Reading a nanobody interface with a cyanobacterial DUF1257 protein

The target, a DUF1257 domain-containing protein from Cyanobacteriota: MSHLSILPTAYTRADLLETALQHEGFDVAKSAVMAPFNGKSHLVDLLANLPDGSPSLGWGLGSDGVITMVGDLQRLARHQSLEARLQRVARRYALLAALESMDCFGSSATMIIESF

The starting binder, a 121-residue nanobody: QVQLVESGGGLVQAGGSLRLSCAASGYTISSYNIGWFRQAPGKEREGVAAMYLSFGITLYADSVKGRFTISRDKGKNTVYLQMDSLKPEDTATYYCAAGPLSRRSMSELQWGQGTQVTVSS

Predicted complex (target, then binder):
């Protein structure tokens, strides 16, 4: 029997997370309901799916401005390639955030990226 | 809610060093992007260095690259700015900030109260 879990993340920008998910191949829907077959429905700000049968993932913005992830942990644990893809999403999100931040530095800033 | 307190500013001669600290309370700093900004009298507040959320990305203004180093101590919930080879043009009030570090989101940032750095020639 599947149950959705709510997990903390370090994300704070839903728009950048959406872009990062899309860049990593997810189909993303906004303001969606995440409903497993035999679990409770959850309203999420982003719902992401892959065409390969991977379980759906959701994200919601909390009152403190930090985004939480909603997913079925048992099903996620069975998809090791999904974990690697989510790590790439995190790195892409961080790059997008850093690129956007360059406007605070004017036209002359250096980005340093540590190896994976 | 996050509260930020800067410390470590002061008067230093050109060529000297200072280490600024930004202590966060309320939440762990790993949940936020943290940056250092500075503002000299009569100038706009400008980004100096930023650290992104445990993803191994840092940004530096080119005017400080190679001289300033941003780092963190997760155990003390503190972000640092090590400033070496200081120049008179580095004289400013230095602020730390947490949140979406972009010009369009500046009003949404959580700001510290600032610490003065004065570099004499």
């Amino acid at each position: 029997m599947s149950h959705l879990s709510i997990l903390p993340t370090a994300y704070t920008r839903a728009d950048l997370l959406e872009t990062a998910l899309q860049h990593e191949g997810f189909d993303v829907a906004k303001s969606a309901v995440m409903a497993p077959f035999n679990g409770k429905s959850h309203l999420v700000d982003l719902l992401a799916n892959l065409p390969d049968g991977s379980p759906s993932l959701g994200w919601g913005l909390g009152s403190d401005g930090v985004i939480t992830m909603v997913g079925d942990l048992q099903r996620l644990a069975r998809h090791q390639s999904l974990e690697a893809r989510l790590q790439r999403v995190a790195r892409r999100y961080a790059l997008l955030a850093a690129l956007e931040s360059m406007d605070c530095f004017g036209s002359s800033a250096t980005m340093i990226i540590e190896s994976f | 809610q996050v509260q930020l307190v800067e410390s470590g500013g002061g008067l230093v001669q050109a060529g000297g060093s200072l280490r600024l600290s930004c202590a966060a309370s309320g939440y762990t700093i790993s949940s936020y992007n943290i940056g250092w900004f500075r503002q000299a009298p009569g100038k706009e507040r400008e980004g100096v260095a930023a650290m992104y959320l445990s993803f191994g990305i840092t940004l530096y203004a080119d005017s400080v690259k190679g001289r300033f180093t941003i780092s963190r101590d997760k155990g003390k919930n503190t972000v640092y700015l090590q400033m070496d080879s200081l120049k008179p043009e580095d004289t400013a009030t230095y602020y730390c900030a947490a949140g979406p570090l972009s010009r369009r989101s500046m009003s949404e940032l959580q700001w510290g109260q600032g610490t003065q750095v004065t570099v004499s020639s």

The site combines a target helix, contacted from A90 to C104, with the loop and strand that follow it. The nanobody's CDR2 lays hydrophobic side chains against helix and strand, while its G56, T58, Y60 and D62 form backbone hydrogen bonds with target E114, I112, T110 and S108. CDR3 meets the end of the helix. Numbering is sequential along each chain and follows no antibody scheme.

Every structure and outcome here comes from a computer prediction, with nothing measured in an assay. Each variant is compared with the parent, the best design up to that point.

Problem: What happens when Y52→F removes a hydroxyl from CDR2?

Solution: Computed binding is about the same, and the parent stays. Tyrosine rests against target A97 and A98 and hydrogen-bonds to target S101. Phenylalanine touches the same residues without that bond, suggesting that the hydroxyl adds little.

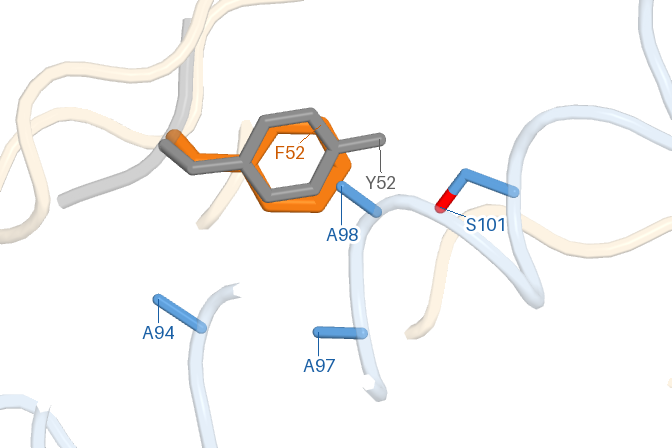
Y52→F, with the old side chain in gray, the new one in orange and target A94, A97, A98 and S101 in blue. Dashes in these pictures mark polar contacts in a single prediction; a bond that most other predictions lack is treated as absent in the text.

Problem: How does a longer, less polar side chain, S102→M, fare in CDR3?

Solution: The variant is predicted to bind far more weakly. Serine sits against target E100, whereas with methionine the nanobody cannot be placed reliably. A small polar residue may suit this charged spot better, but there are no dependable new contacts to confirm it.

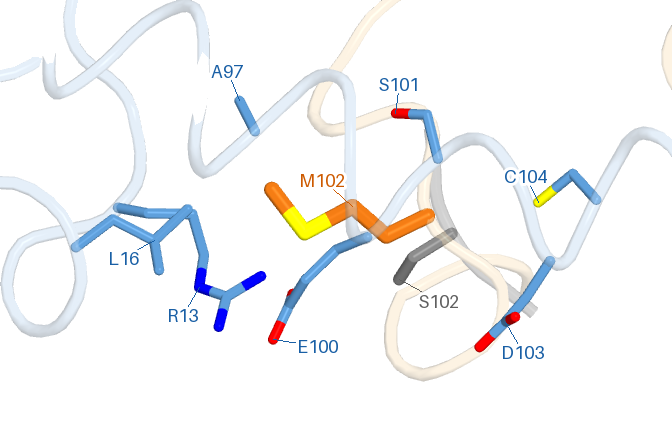
S102→M near target R13, E100, S101 and D103.

Problem: What about shortening its CDR3 neighbour with L101→V?

Solution: Computed binding falls steeply. The leucine's backbone hydrogen-bonds to target S101, and the valine variant yields no trustworthy complex. The shorter side chain might give less support to the loop that presents this bond.

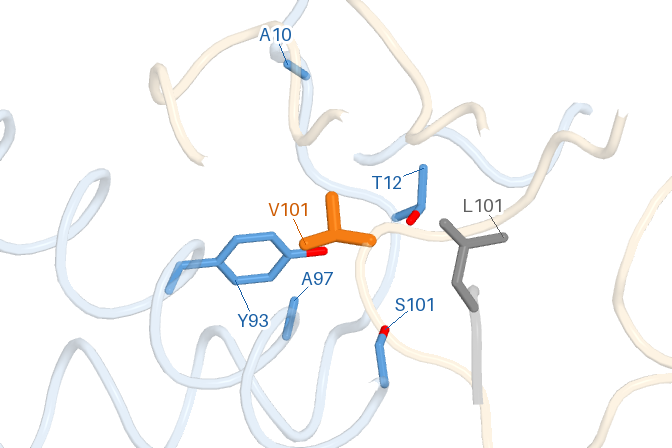
L101→V, laid onto the parent's pose, with target Y93, A97 and S101.

Problem: What does G56→N do by giving a CDR2 glycine a side chain?

Solution: Predicted binding holds level, so glycine stays. The backbone bond to target E114 survives, and asparagine reaches target F116. Elsewhere, binder Y32 meets target T12, while binder R104 loses its salt bridge to target E100. These changes may offset one another, or each may matter little.

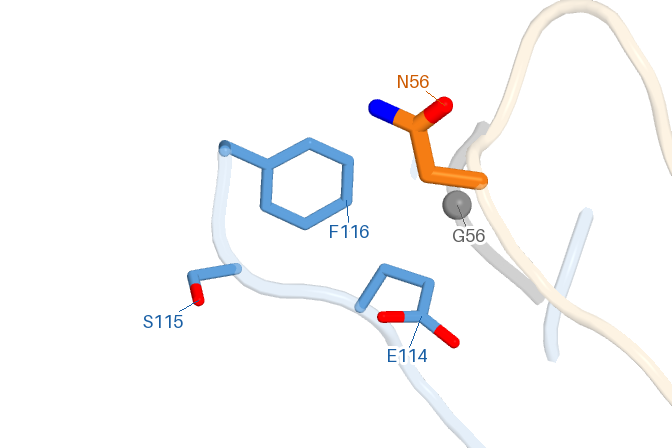
G56→N beside target E114, S115 and F116.

Problem: How does Y52→F/L53→F/S105→Y, with aromatic mutations in CDR2 and CDR3, compare with the parent?

Solution: It is predicted to bind more tightly and becomes the parent. Binder F52 lies against target A97, A98 and S101. Position 53 has no consistent contact before or after, Y105 only brushes target R13, and the salt bridge from binder R104 to target E100 disappears. Since Y52→F alone is neutral, the gain probably involves one or both other mutations, but the contacts do not explain it.

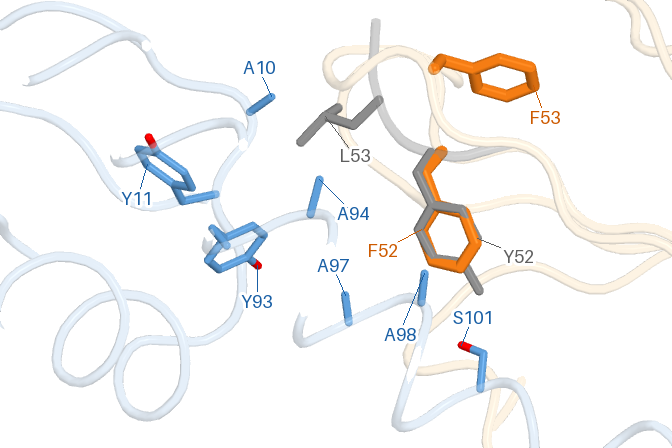
Y52→F/L53→F with target Y11, Y93, A97, A98 and S101.

Problem: Turning to CDR1, what is the effect of the polar swap S31→N?

Solution: Computed binding hardly moves, and the mutation is not kept. Serine grazes target A10, T12 and V66, while asparagine settles more firmly against V66 with no evident benefit.

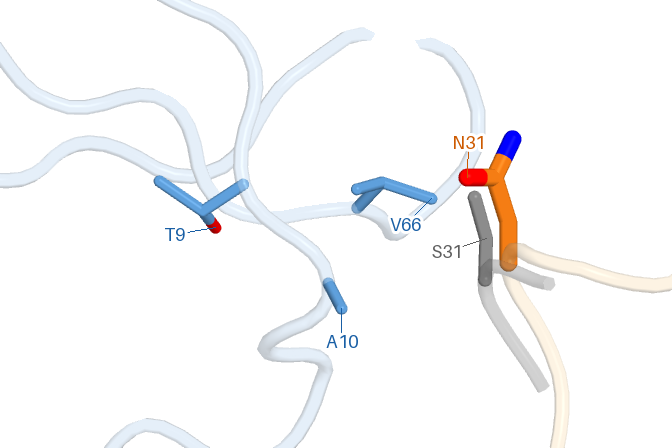
S31→N near target T9, A10 and V66.

Problem: Suppose CDR2 takes larger side chains, S54→E/G56→H/L59→W. What follows?

Solution: Computed binding goes down. E54 presses closer to target A10, and H56 keeps the backbone bond to target E114 while reaching F116. Binder L59 nestles among target A98, S101, M102, F105 and M111; tryptophan gives up S101 but adds A109, T110 and a hydrogen bond to the A98 backbone. Broader contact is therefore no guarantee of improvement. Crowding or a poorly placed charge could be the cost, though no mutation is isolated.

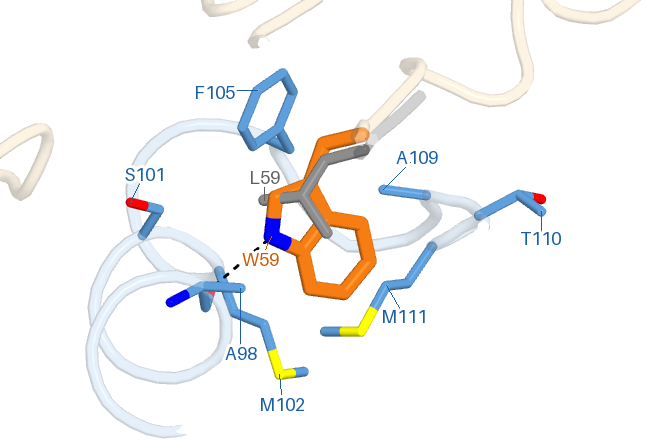
L59→W among target A98, M102, F105, A109 and M111.

Problem: What comes of F55→I/I57→L/R103→Y, spanning CDR2 and CDR3?

Solution: Much weaker binding is predicted. In the parent, F55 covers target A10, Y11, A90, Y93 and A94, I57 touches target A94 and M111, and R103 hydrogen-bonds with target D103. The variant has no reliable bound arrangement, so lost hydrophobic packing and lost polar pairing both remain possible causes.

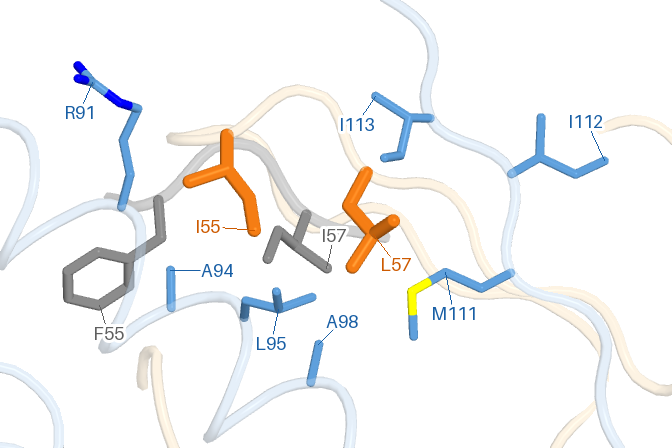
F55→I/I57→L with target A94, L95, A98, M111 and I113.

Problem: F52→Q/I57→F/L101→I removes one CDR2 ring, adds another and alters CDR3. How does it fare?

Solution: This variant is predicted to bind more weakly. Q52 lets go of target A97, A98 and S101. F57 reaches target A97, A98 and I113 but leaves M111, and binder Y32 loses its hydrogen bond to the target D64 backbone. I101 retains the bond to target S101. Replacing the ring at 52 with a polar group plausibly contributes, as the alanines beneath offer a nonpolar surface.

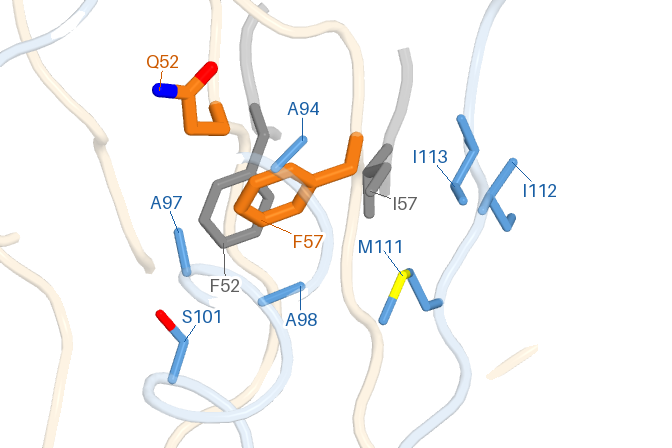
F52→Q/I57→F with target A94, A97, A98, S101 and I113.

Problem: What happens with S31→L/F55→P/I57→L, which includes a proline in CDR2?

Solution: Computed binding is roughly unchanged, and the parent stays. P55 gives up the phenylalanine's contacts, and binder Y32 loses its bond to target D64. However, binder F53 now meets target Y11 and Y93, L31 rests on target A10, and L57 adds target A98 and I113. The ring at 53 may be standing in for the one removed.

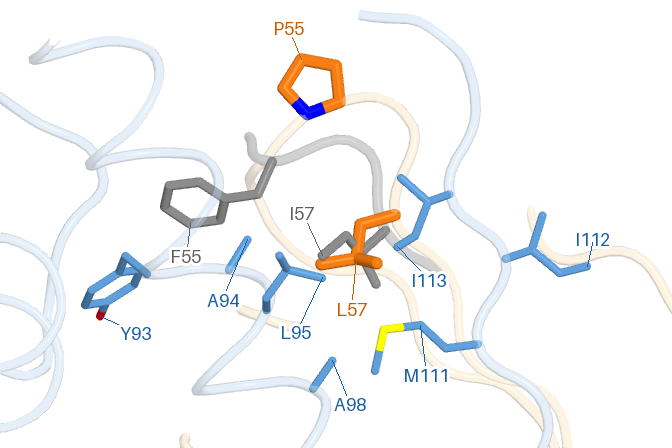
F55→P/I57→L with target Y93, A94, A98, M111 and I113.

Problem: What if the rings in CDR2 and CDR3 are redistributed by F55→V/I57→F/L101→F?

Solution: Computed binding drops sharply. The parent uses these positions to cover the patch around target Y11 and Y93, to touch target A94 and M111, and to hydrogen-bond to target S101. No dependable complex emerges for the variant, so the loss cannot be traced to any one of them.

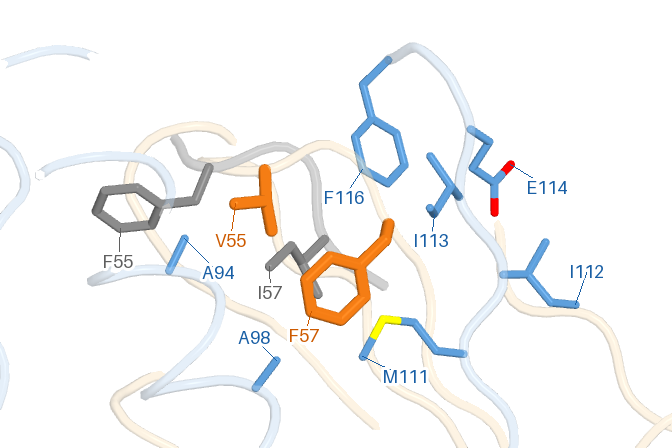
F55→V/I57→F with target A94, A98, M111, I113 and F116.

Problem: How does an added methyl group in CDR1, S30→T, affect the design?

Solution: Predicted binding is essentially the same, so serine remains. Both residues merely skim target A10, which suggests a position on the rim of the interface.

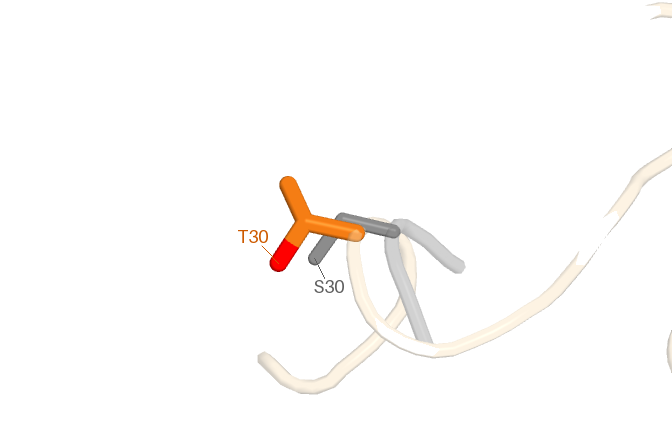
S30→T, with no target residue close enough to be drawn.

Problem: And a ring at the next CDR1 position, S31→F?

Solution: Predicted binding stays level, and the parent is retained. Phenylalanine leans on target T9 in place of serine's faint contacts with A10, T12 and V66. This position seems to have room for quite different side chains without rewarding them.

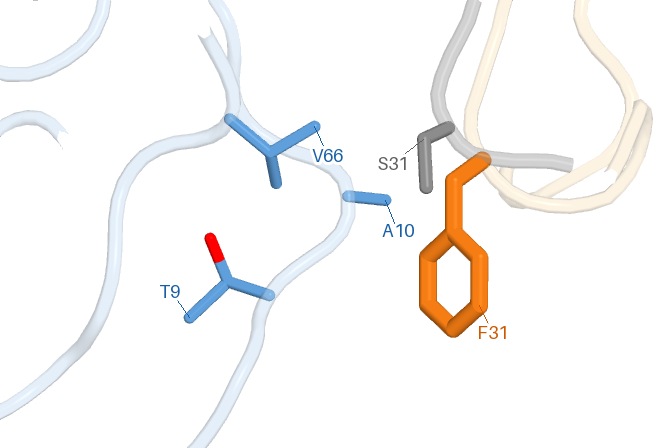
S31→F near target T9, A10 and V66.

Problem: What does a proline in CDR1, N33→P, do?

Solution: The variant is predicted to bind far more tightly and becomes the parent. Asparagine only grazes target A97, and proline makes no consistent contact, so direct contacts do not explain the gain. Proline restricts the backbone and may hold this part of the nanobody in a shape that suits the site.

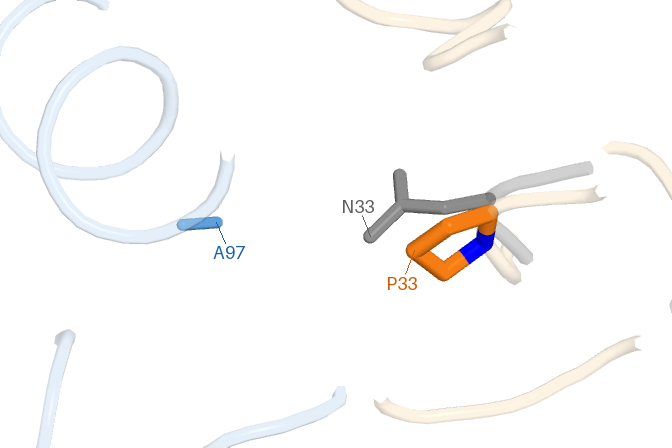
N33→P near target A97.

Problem: How does Y32→F/F55→M/I57→T, across CDR1 and CDR2, compare with this parent?

Solution: Computed binding goes down a long way. F32 keeps target T12 and adds V66, but lacks the tyrosine's hydrogen bond to the target D64 backbone. M55 touches target R91 and A94, leaving A10, Y11 and Y93. Of isoleucine's partners, target A94, A98, M111 and F116, T57 keeps only M111. Thinner hydrophobic packing and the missing bond may both contribute.

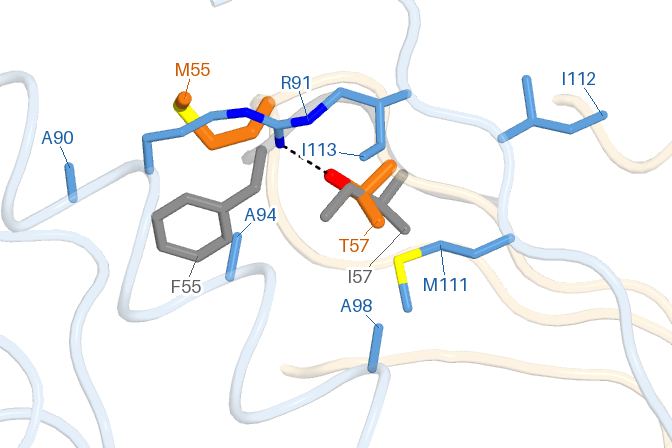
F55→M/I57→T with target R91, A94, A98 and M111.

Problem: What follows when S31→Y/F55→I/T58→A enlarges one CDR1 side chain and shrinks two in CDR2?

Solution: It is predicted to bind much more weakly. Y31 adds target A10 to the contact with V66, and A58 keeps the backbone bond to target I112 while touching E114. I55, however, holds only target A94, losing A10, Y11 and Y93. That loss is the likeliest cause, although the mutation is not tested alone.

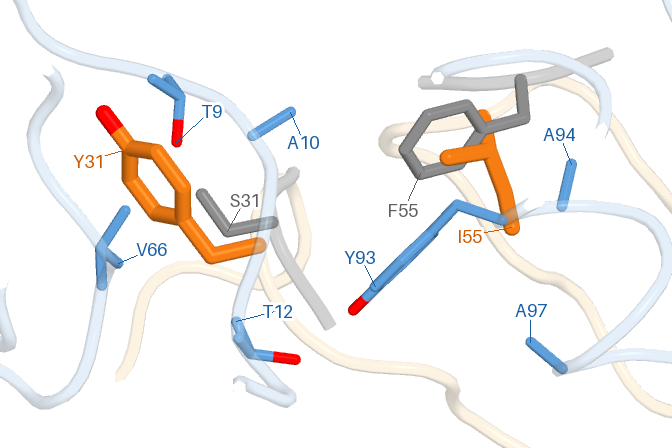
S31→Y/F55→I with target A10, V66, Y93 and A94.

Problem: What does G56→N do in the present parent?

Solution: Once again computed binding is about the same, and glycine stays. Asparagine preserves the backbone bond to target E114, rests against that residue and hydrogen-bonds to the target S115 backbone, while binder I57 gains target I113. Extra contacts with the target's tail appear to be worth little.

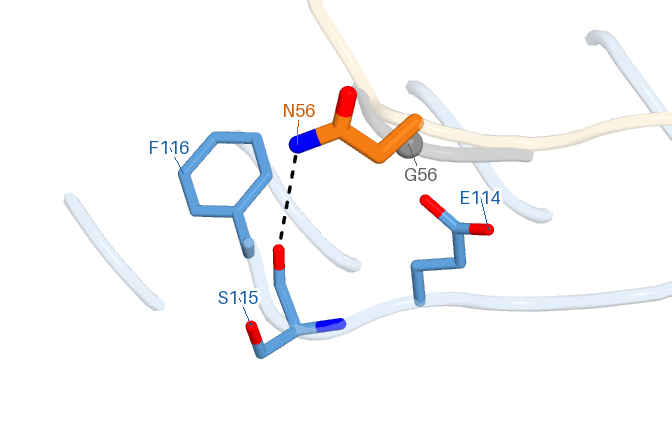
G56→N beside target E114, S115 and F116.

Problem: How does the CDR2 combination S54→T/F55→S/I57→L fare?

Solution: A large fall in binding is predicted. T54 sits closer to target A10, and L57 trades target A98 and F116 for I113. S55 just brushes target A94, where phenylalanine also covers A10, Y11 and Y93. A small polar residue seems a poor match for this patch, and unlike in the F55→P variant, binder F53 gains no contacts to compensate.

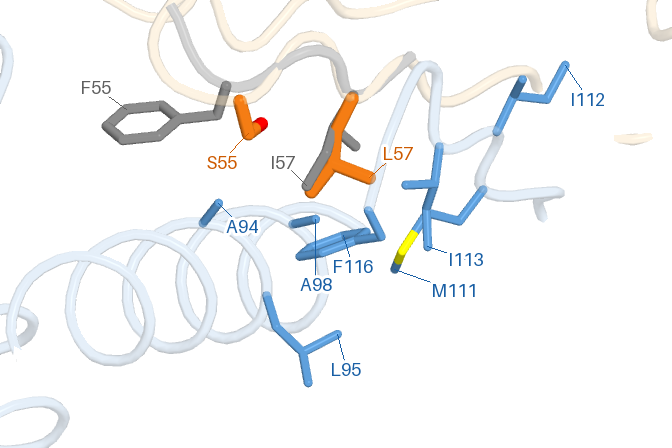
F55→S/I57→L with target A94, A98, M111, I113 and F116.

Problem: What is the effect of Y27→H/I57→F/T58→V, with one mutation in CDR1 and two in CDR2?

Solution: Computed binding goes down. H27 loses a faint contact with target D64, and V58 keeps the backbone bond to target I112. F57 gains target R91, L95 and I113 but leaves A98 and F116. Binder F53 now meets target Y93, A94 and A97, while binder F55 loses target A10 and Y11 and binder Y32 loses its bond to target D64. The larger residue at 57 may be displacing its neighbours, though the other mutations could share the cost.

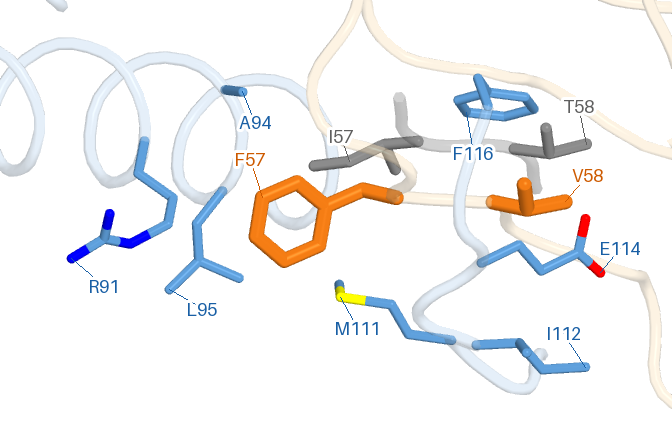
I57→F/T58→V with target R91, A94, L95, M111, I112 and E114.

The best design carries N33→P/Y52→F/L53→F/S105→Y and is predicted, with a confidently modelled interface, to bind far more tightly than the starting nanobody.

Its sequence: QVQLVESGGGLVQAGGSLRLSCAASGYTISSYPIGWFRQAPGKEREGVAAMFFSFGITLYADSVKGRFTISRDKGKNTVYLQMDSLKPEDTATYYCAAGPLSRRYMSELQWGQGTQVTVSS

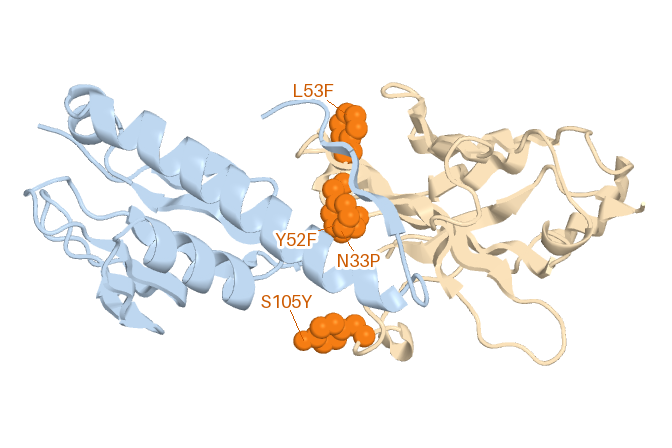
The final complex, with the target in pale blue, the binder in pale orange and the side chains that differ from the start as orange spheres.

What, then, does this target want from a binder? The predictions favor a hydrophobic CDR2 face against its alanine-rich helix and adjoining strand. That means a ring at binder 52 over target A97 and A98, phenylalanine at 55 against target Y11 and Y93, and medium-sized aliphatic residues at 57 and 59 near target M111. Alongside them, the backbone at binder 56, 58, 60 and 62 pairs with the target from E114 to S108, and binder Y32 hydrogen-bonds to target D64.

The predictions also favor keeping L101, S102 and R103 in CDR3, and placing proline at 33, the only single mutation to bring a gain. Binder F53 and Y105 are supported only as part of a group with F52. Positions 30, 31 and 56 tolerate the single mutations tried without benefiting. The changes to avoid are valine at 101, methionine at 102 and, on the less direct evidence of combined mutations, bulky rings at 57 or 59, glutamine at 52, and removal of the ring at 55 when no other ring takes its place.